Scientist: The target is a PA2169 family four-helix-bundle protein from Verrucomicrobiaceae: MATTSPTSDAAQLQEVLTRYVDSRDGYLQASKLVPQEALARNFASIAERRDLIAAKMANLIEDQGFRPDEDGSPEASVHRWWLRVRDKMTDQEADAILAECVRGETELVRTLNAALDKPELLPEHRQLIEDMIAEVTLAVRAFDSAIGDLEPERPSA

The starting design is an 86-residue minibinder: SDAELLRIYILYFLKLFAQFGAEYGHKLPDDFNTLLDLYDLAKKTDDPEKRKEYLEKFLEKFVEVAEKINDPEADEIAEELKEATS

Structure prediction before any mutation:
Amino acid sequence: MATTSPTSDAAQLQEVLTRYVDSRDGYLQASKLVPQEALARNFASIAERRDLIAAKMANLIEDQGFRPDEDGSPEASVHRWWLRVRDKMTDQEADAILAECVRGETELVRTLNAALDKPELLPEHRQLIEDMIAEVTLAVRAFDSAIGDLEPERPSA
Amino acid sequence: SDAELLRIYILYFLKLFAQFGAEYGHKLPDDFNTLLDLYDLAKKTDDPEKRKEYLEKFLEKFVEVAEKINDPEADEIAEELKEATS
């Protein structure tokens, strides 16, 4: 008999919520600082989407009778990613900025897949997370594809 | 140069993605992924004729995606790409 199914489901939603808040905050900061307008608009749009999904996660947790923690990870974790991105912006290296985004989005995909591996995750929440994986995976691909063009490797003799 | 041409295509992809990818990435995932598939093929090939073919297919698909989004701003981005690559 599954006696903690709502608790275990809510725990996975909370993990996802925390990662989406971190992602929102990171992209919001990056959107204000990146010099390339296309990246800035993309980052701002992603931050808005992550905020909407975080709110949805919070509502699903509340619907189960739990109080969601909407604060995100301890400041040190978010701060480290932001510092790495900020350092790349200071050097004006778009490829390096995109590489840090790929790393962050890839970790988010891992978090979402880890949630799907839990048998206690409710079917409707599973479908939602599968949709979220499609969106995040597209962001990974888009950023990765752009990296390859900004500083192409030059062959030597 | 081919690198500059590829840069034009990916920048317009990013422009469309920045405005519509957040909403349409889960509604049209196959379409957006096809655009990136074509871009990646164009980037990988050593054959200039194949690269040209992939980028022409990219443009055709880009216009199709803009039509599915059905927003005048998406149509404008597609027309800008046509002009930038003609």

Where do they meet?

Colleague: Every structure and outcome here comes from computation, with no affinities measured. Binder helix 1 lies across two helical stretches of the target, with its Phe17 against target Asn42, Leu138 and Ala139. Binder helix 2 adds polar contacts with target Arg141, Ser145 and Asp149. Each replacement is made on the best design so far, the baseline.

Scientist: True or false: Phe17Glu is predicted to bind less tightly than the starting design.

Colleague: True, less tightly. The ring's packing is lost and the binder shifts. Glutamate forms a salt bridge with target Arg50 but sits near the like-charged Glu135, so a carboxylate seems poorly suited to this partly nonpolar patch.

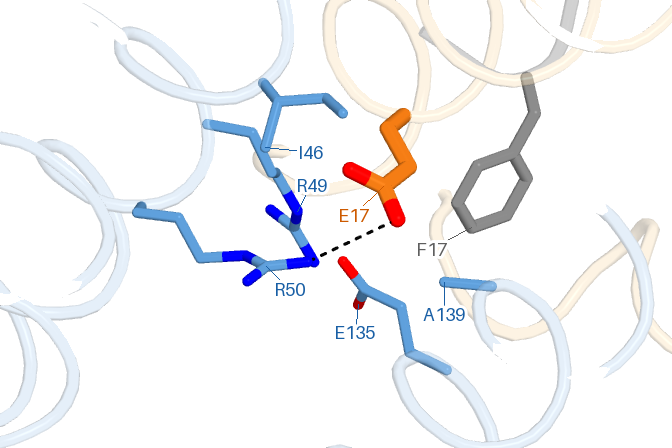
Phe17Glu near target Ile46, Arg50 and Glu135, with the old binder overlaid on the new pose, the old side chain gray, the new orange and target residues blue. Throughout, dashed lines are the polar contacts of just the one model drawn; the text counts only contacts that most of the models share.

Scientist: How does Gln19Glu, also in helix 1, change predicted affinity?

Colleague: It probably raises it, and this becomes the baseline. Glutamine only grazes target Arg41, whereas glutamate hydrogen-bonds to target Ser45 and, through its backbone, to Arg49. The nearby arginines may favor a negative charge.

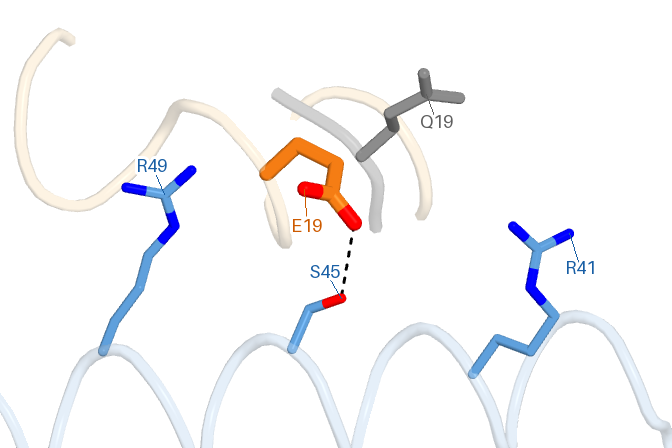
Gln19Glu with target Arg41, Ser45 and Arg49.

Scientist: With Glu4His in helix 1 and Asp40Asn in helix 2, is the modelled binder stronger or weaker?

Colleague: Stronger, and both carry forward. Position 4 goes from brushing target Glu153 to having no steady partner. Position 40 keeps its hydrogen bond to target Ser145 but loses its salt bridge to Arg141. These contacts don't explain the gain, and neither replacement can be credited alone.

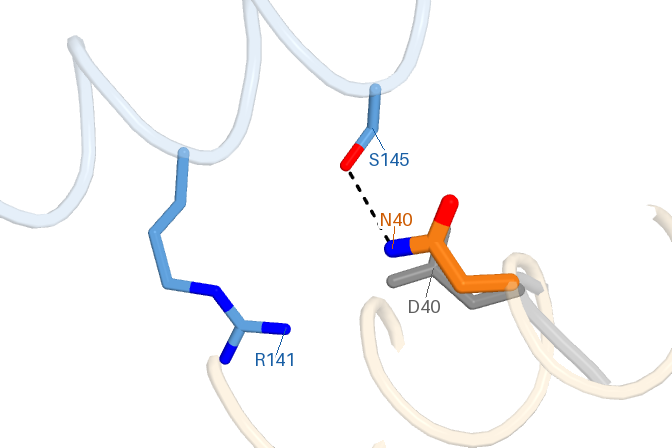
Asp40Asn with target Arg141 and Ser145.

Scientist: Is it true that Ala18Leu loosens predicted binding?

Colleague: Yes, greatly, so alanine stays. It fits against target Arg41 and Asn42, its backbone hydrogen-bonded to Ser45. Leucine instead meets target Ile46 and Glu135 in a shifted pose, and binder Leu11, Phe13 and Leu14 lose contacts. There is probably too little room for it in the original arrangement.

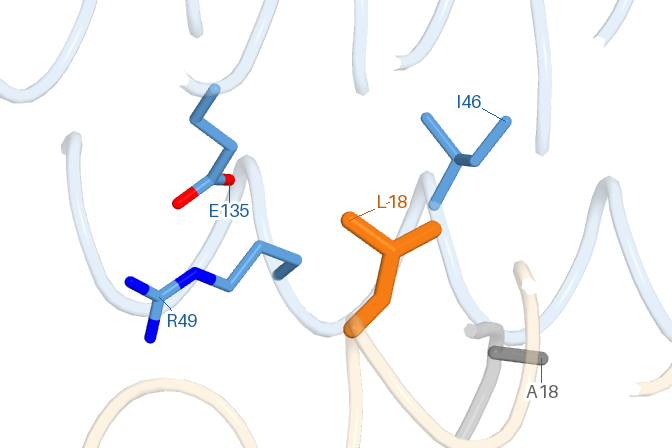
Ala18Leu near target Ile46, Arg49 and Glu135, with the old binder overlaid on the new pose.

Scientist: What does His26Arg, late in helix 1, do to computed affinity?

Colleague: It probably lowers it sharply. Histidine rests against target Asp131 and Glu135 and hydrogen-bonds to the latter. Arginine gains a salt bridge with Asp131 but gives up Glu135, suggesting that histidine's compact fit matters more than complementary charge.

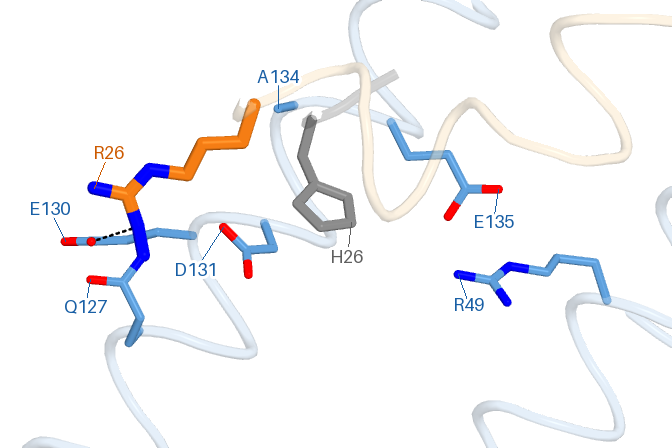
His26Arg with target Arg49, Asp131, Ala134 and Glu135.

Scientist: Should we expect a stronger or weaker binder from Phe17Leu?

Colleague: A much weaker one. In the baseline, phenylalanine spans target Leu138, Ala139 and Ala142, while leucine reaches only Leu138. Being hydrophobic is apparently not enough, and both replacements at this position point to a need for the broad ring.

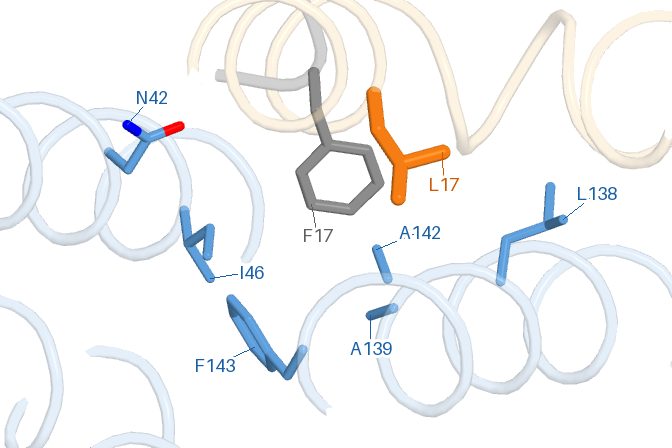
Phe17Leu with target Leu138, Ala139 and Ala142.

Scientist: True or false: Gly25Ile binds less tightly than the baseline in the predictions.

Colleague: True, by a wide margin. This helix 1 glycine lies at the edge of contact with target Ala134, Glu135 and Leu138. Isoleucine presses against Glu135 and Leu138, while binder Phe17 loses target Ala142. The branched side chain may be too bulky for the gap.

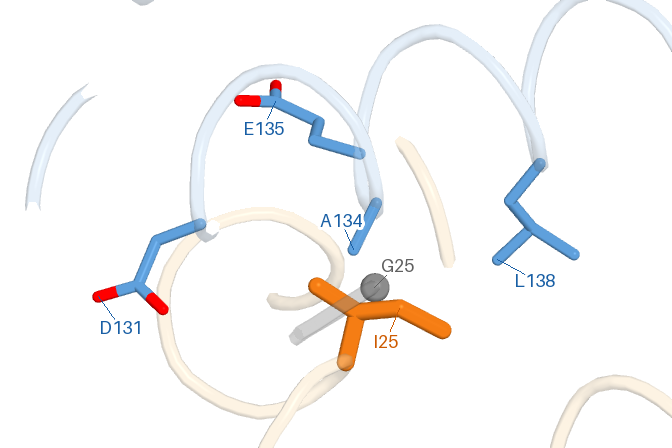
Gly25Ile with target Asp131, Ala134, Glu135 and Leu138.

Scientist: How does Gly25Ala affect expected affinity?

Colleague: It probably raises it, and alanine joins the baseline. Its methyl group settles against target Glu135, and binder Leu11 picks up target Ala38 and Leu39. Alanine favors helices more than glycine does and may fill a space that isoleucine overfills. Binder Phe17 loses target Ala142 here too, so that loss alone can't explain the isoleucine result.

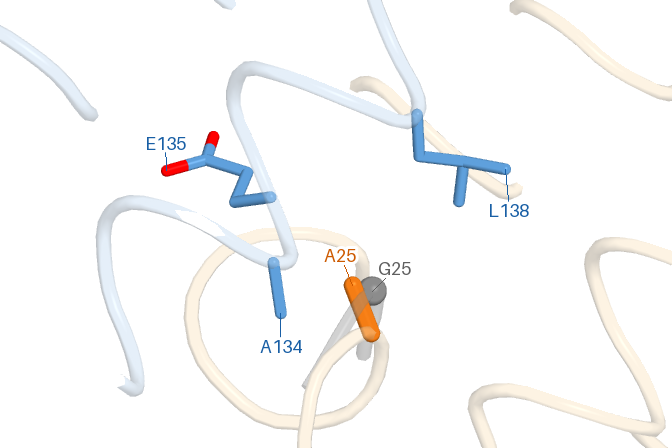
Gly25Ala with target Ala134, Glu135 and Leu138.

Scientist: Which describes the reversal Glu19Gln, stronger or weaker predicted binding?

Colleague: Neither; it is about equivalent, and glutamate stays. Glutamine keeps the backbone hydrogen bond to target Arg49 but loses the bond to Ser45 and the salt bridge that glutamate now makes with Arg49. Despite the earlier gain, the charge seems dispensable in this baseline, and the contacts don't say why.

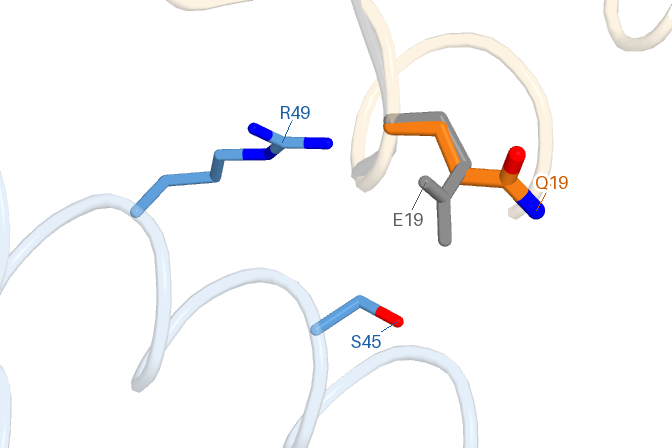
Glu19Gln with target Ser45 and Arg49.

Scientist: Is it true that Phe13Tyr, in helix 1, weakens modelled binding?

Colleague: No, it is roughly equal, and the baseline stands. Phenylalanine touches target Leu138 and Ala142, while tyrosine retains only Ala142. Either ring seems acceptable, with no evident benefit from the hydroxyl.

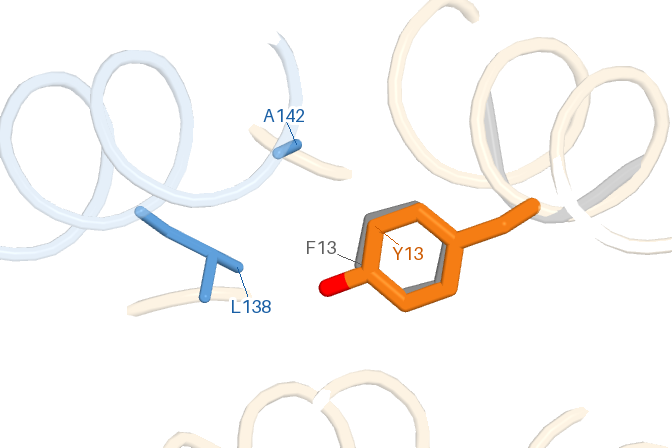
Phe13Tyr with target Leu138 and Ala142.

Scientist: What happens to predicted affinity with Leu11Ala?

Colleague: Probably nothing much, so leucine remains. It lies against target Ala38, Leu39 and Leu150, with a backbone hydrogen bond to Asn42, whereas alanine only skims Asn42 and Leu150. New packing may compensate, as binder Leu14 meets target Ala142 and binder Ala22 meets target Arg49.

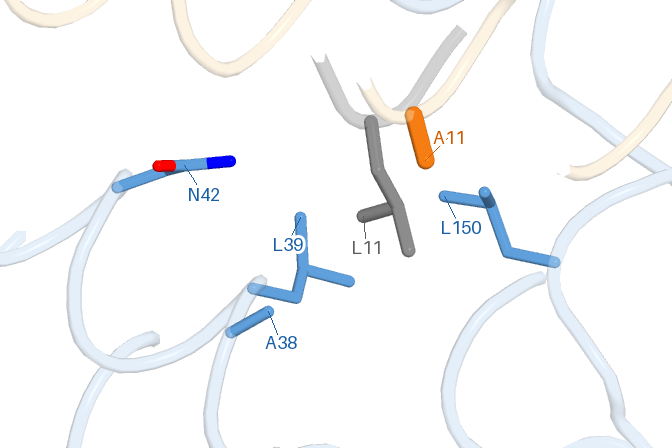
Leu11Ala with target Ala38, Leu39, Asn42 and Leu150.

Scientist: And is Leu11Arg computed to be a stronger binder or a weaker one?

Colleague: Far weaker. Arginine trades leucine's nonpolar contacts for a hydrogen bond to the backbone of target Leu150, and binder Phe13 loses target Leu138. Since alanine is tolerated, the likelier problem is a long, charged side chain beside a hydrophobic patch, more than the missing leucine.

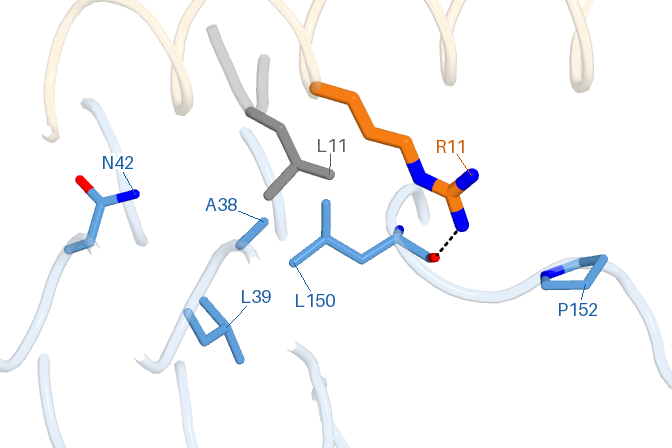
Leu11Arg with target Ala38, Leu39, Leu150 and Pro152.

Scientist: True or false: Asn33Lys, in helix 2, is expected to bind less tightly.

Colleague: False; it comes out about level and is not kept. Asparagine hydrogen-bonds to target Arg141 through its side chain and backbone, while lysine hardly reaches it. Those bonds may add little, perhaps because water competes for them.

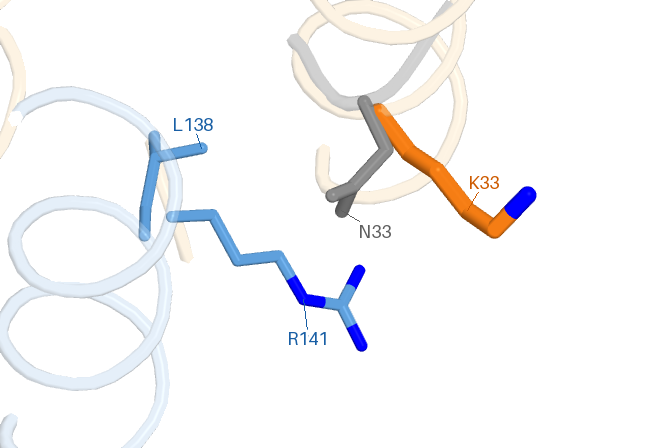
Asn33Lys with target Leu138 and Arg141.

Scientist: How do Lys15Arg and Asn40Arg together change modelled affinity?

Colleague: They probably leave it unchanged, so neither carries forward. Either residue at position 15 only grazes target Asn42. Binder Arg40 keeps the hydrogen bond to target Ser145 and adds a salt bridge with Asp144, but approaches the positive Arg141. Attraction and repulsion may cancel, though the replacements can't be judged separately.

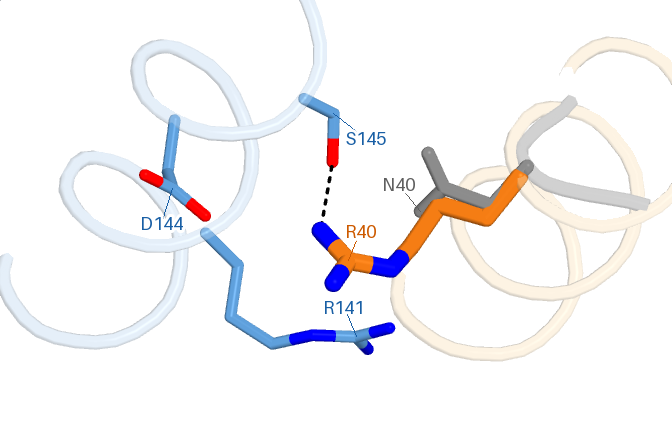
Asn40Arg with target Arg141, Asp144 and Ser145.

Scientist: Does Ala22His make the predicted binder stronger or weaker?

Colleague: Neither; it is comparable, and alanine stays. Alanine makes only glancing contact with target Ile53 and Glu135, while histidine leans on Arg49. This part of helix 1 seems to have room for a ring without rewarding it.

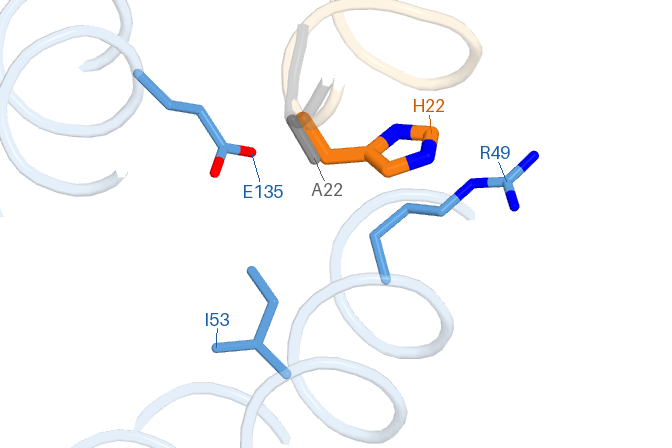
Ala22His with target Arg49, Ile53 and Glu135.

Scientist: Which design is best overall?

Colleague: The one carrying Glu4His, Gln19Glu, Gly25Ala and Asp40Asn. It is predicted to bind far better than the start, with a confidently modelled interface: SDAHLLRIYILYFLKLFAEFGAEYAHKLPDDFNTLLDLYNLAKKTDDPEKRKEYLEKFLEKFVEVAEKINDPEADEIAEELKEATS

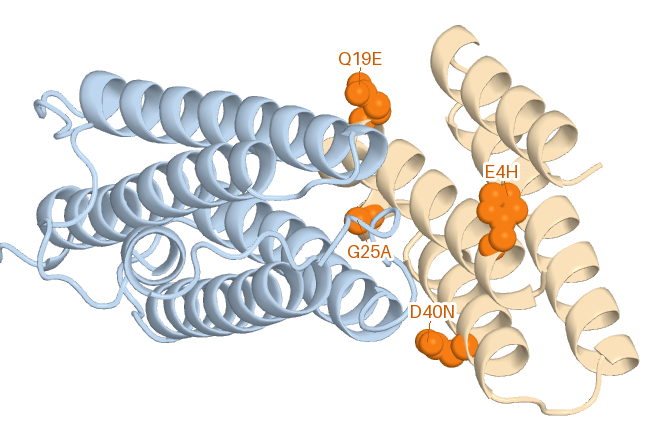
The final complex, with the target pale blue, the binder pale orange and side chains that differ from the start as orange spheres.

Scientist: So what does this target want from a binder?

Colleague: The predictions favor a close fit along helix 1: phenylalanine at 17 over target Leu138 and Ala139, alanine at 18 against Asn42 and Ile46, alanine at 25 against Glu135, and histidine at 26 beside Asp131. Glutamate at 19 suits target Ser45 and Arg49, although glutamine does about as well in the final design. Helix 2 offers polar partners for target Arg141, Ser145 and Asp149, and binder positions 13, 22, 33 and possibly 40 allow some variation.

The predictions argue against shrinking or charging binder position 17, putting bulky side chains at 18 or 25, and placing arginine at 11 or 26, even when the replacement brings a new salt bridge or hydrogen bond.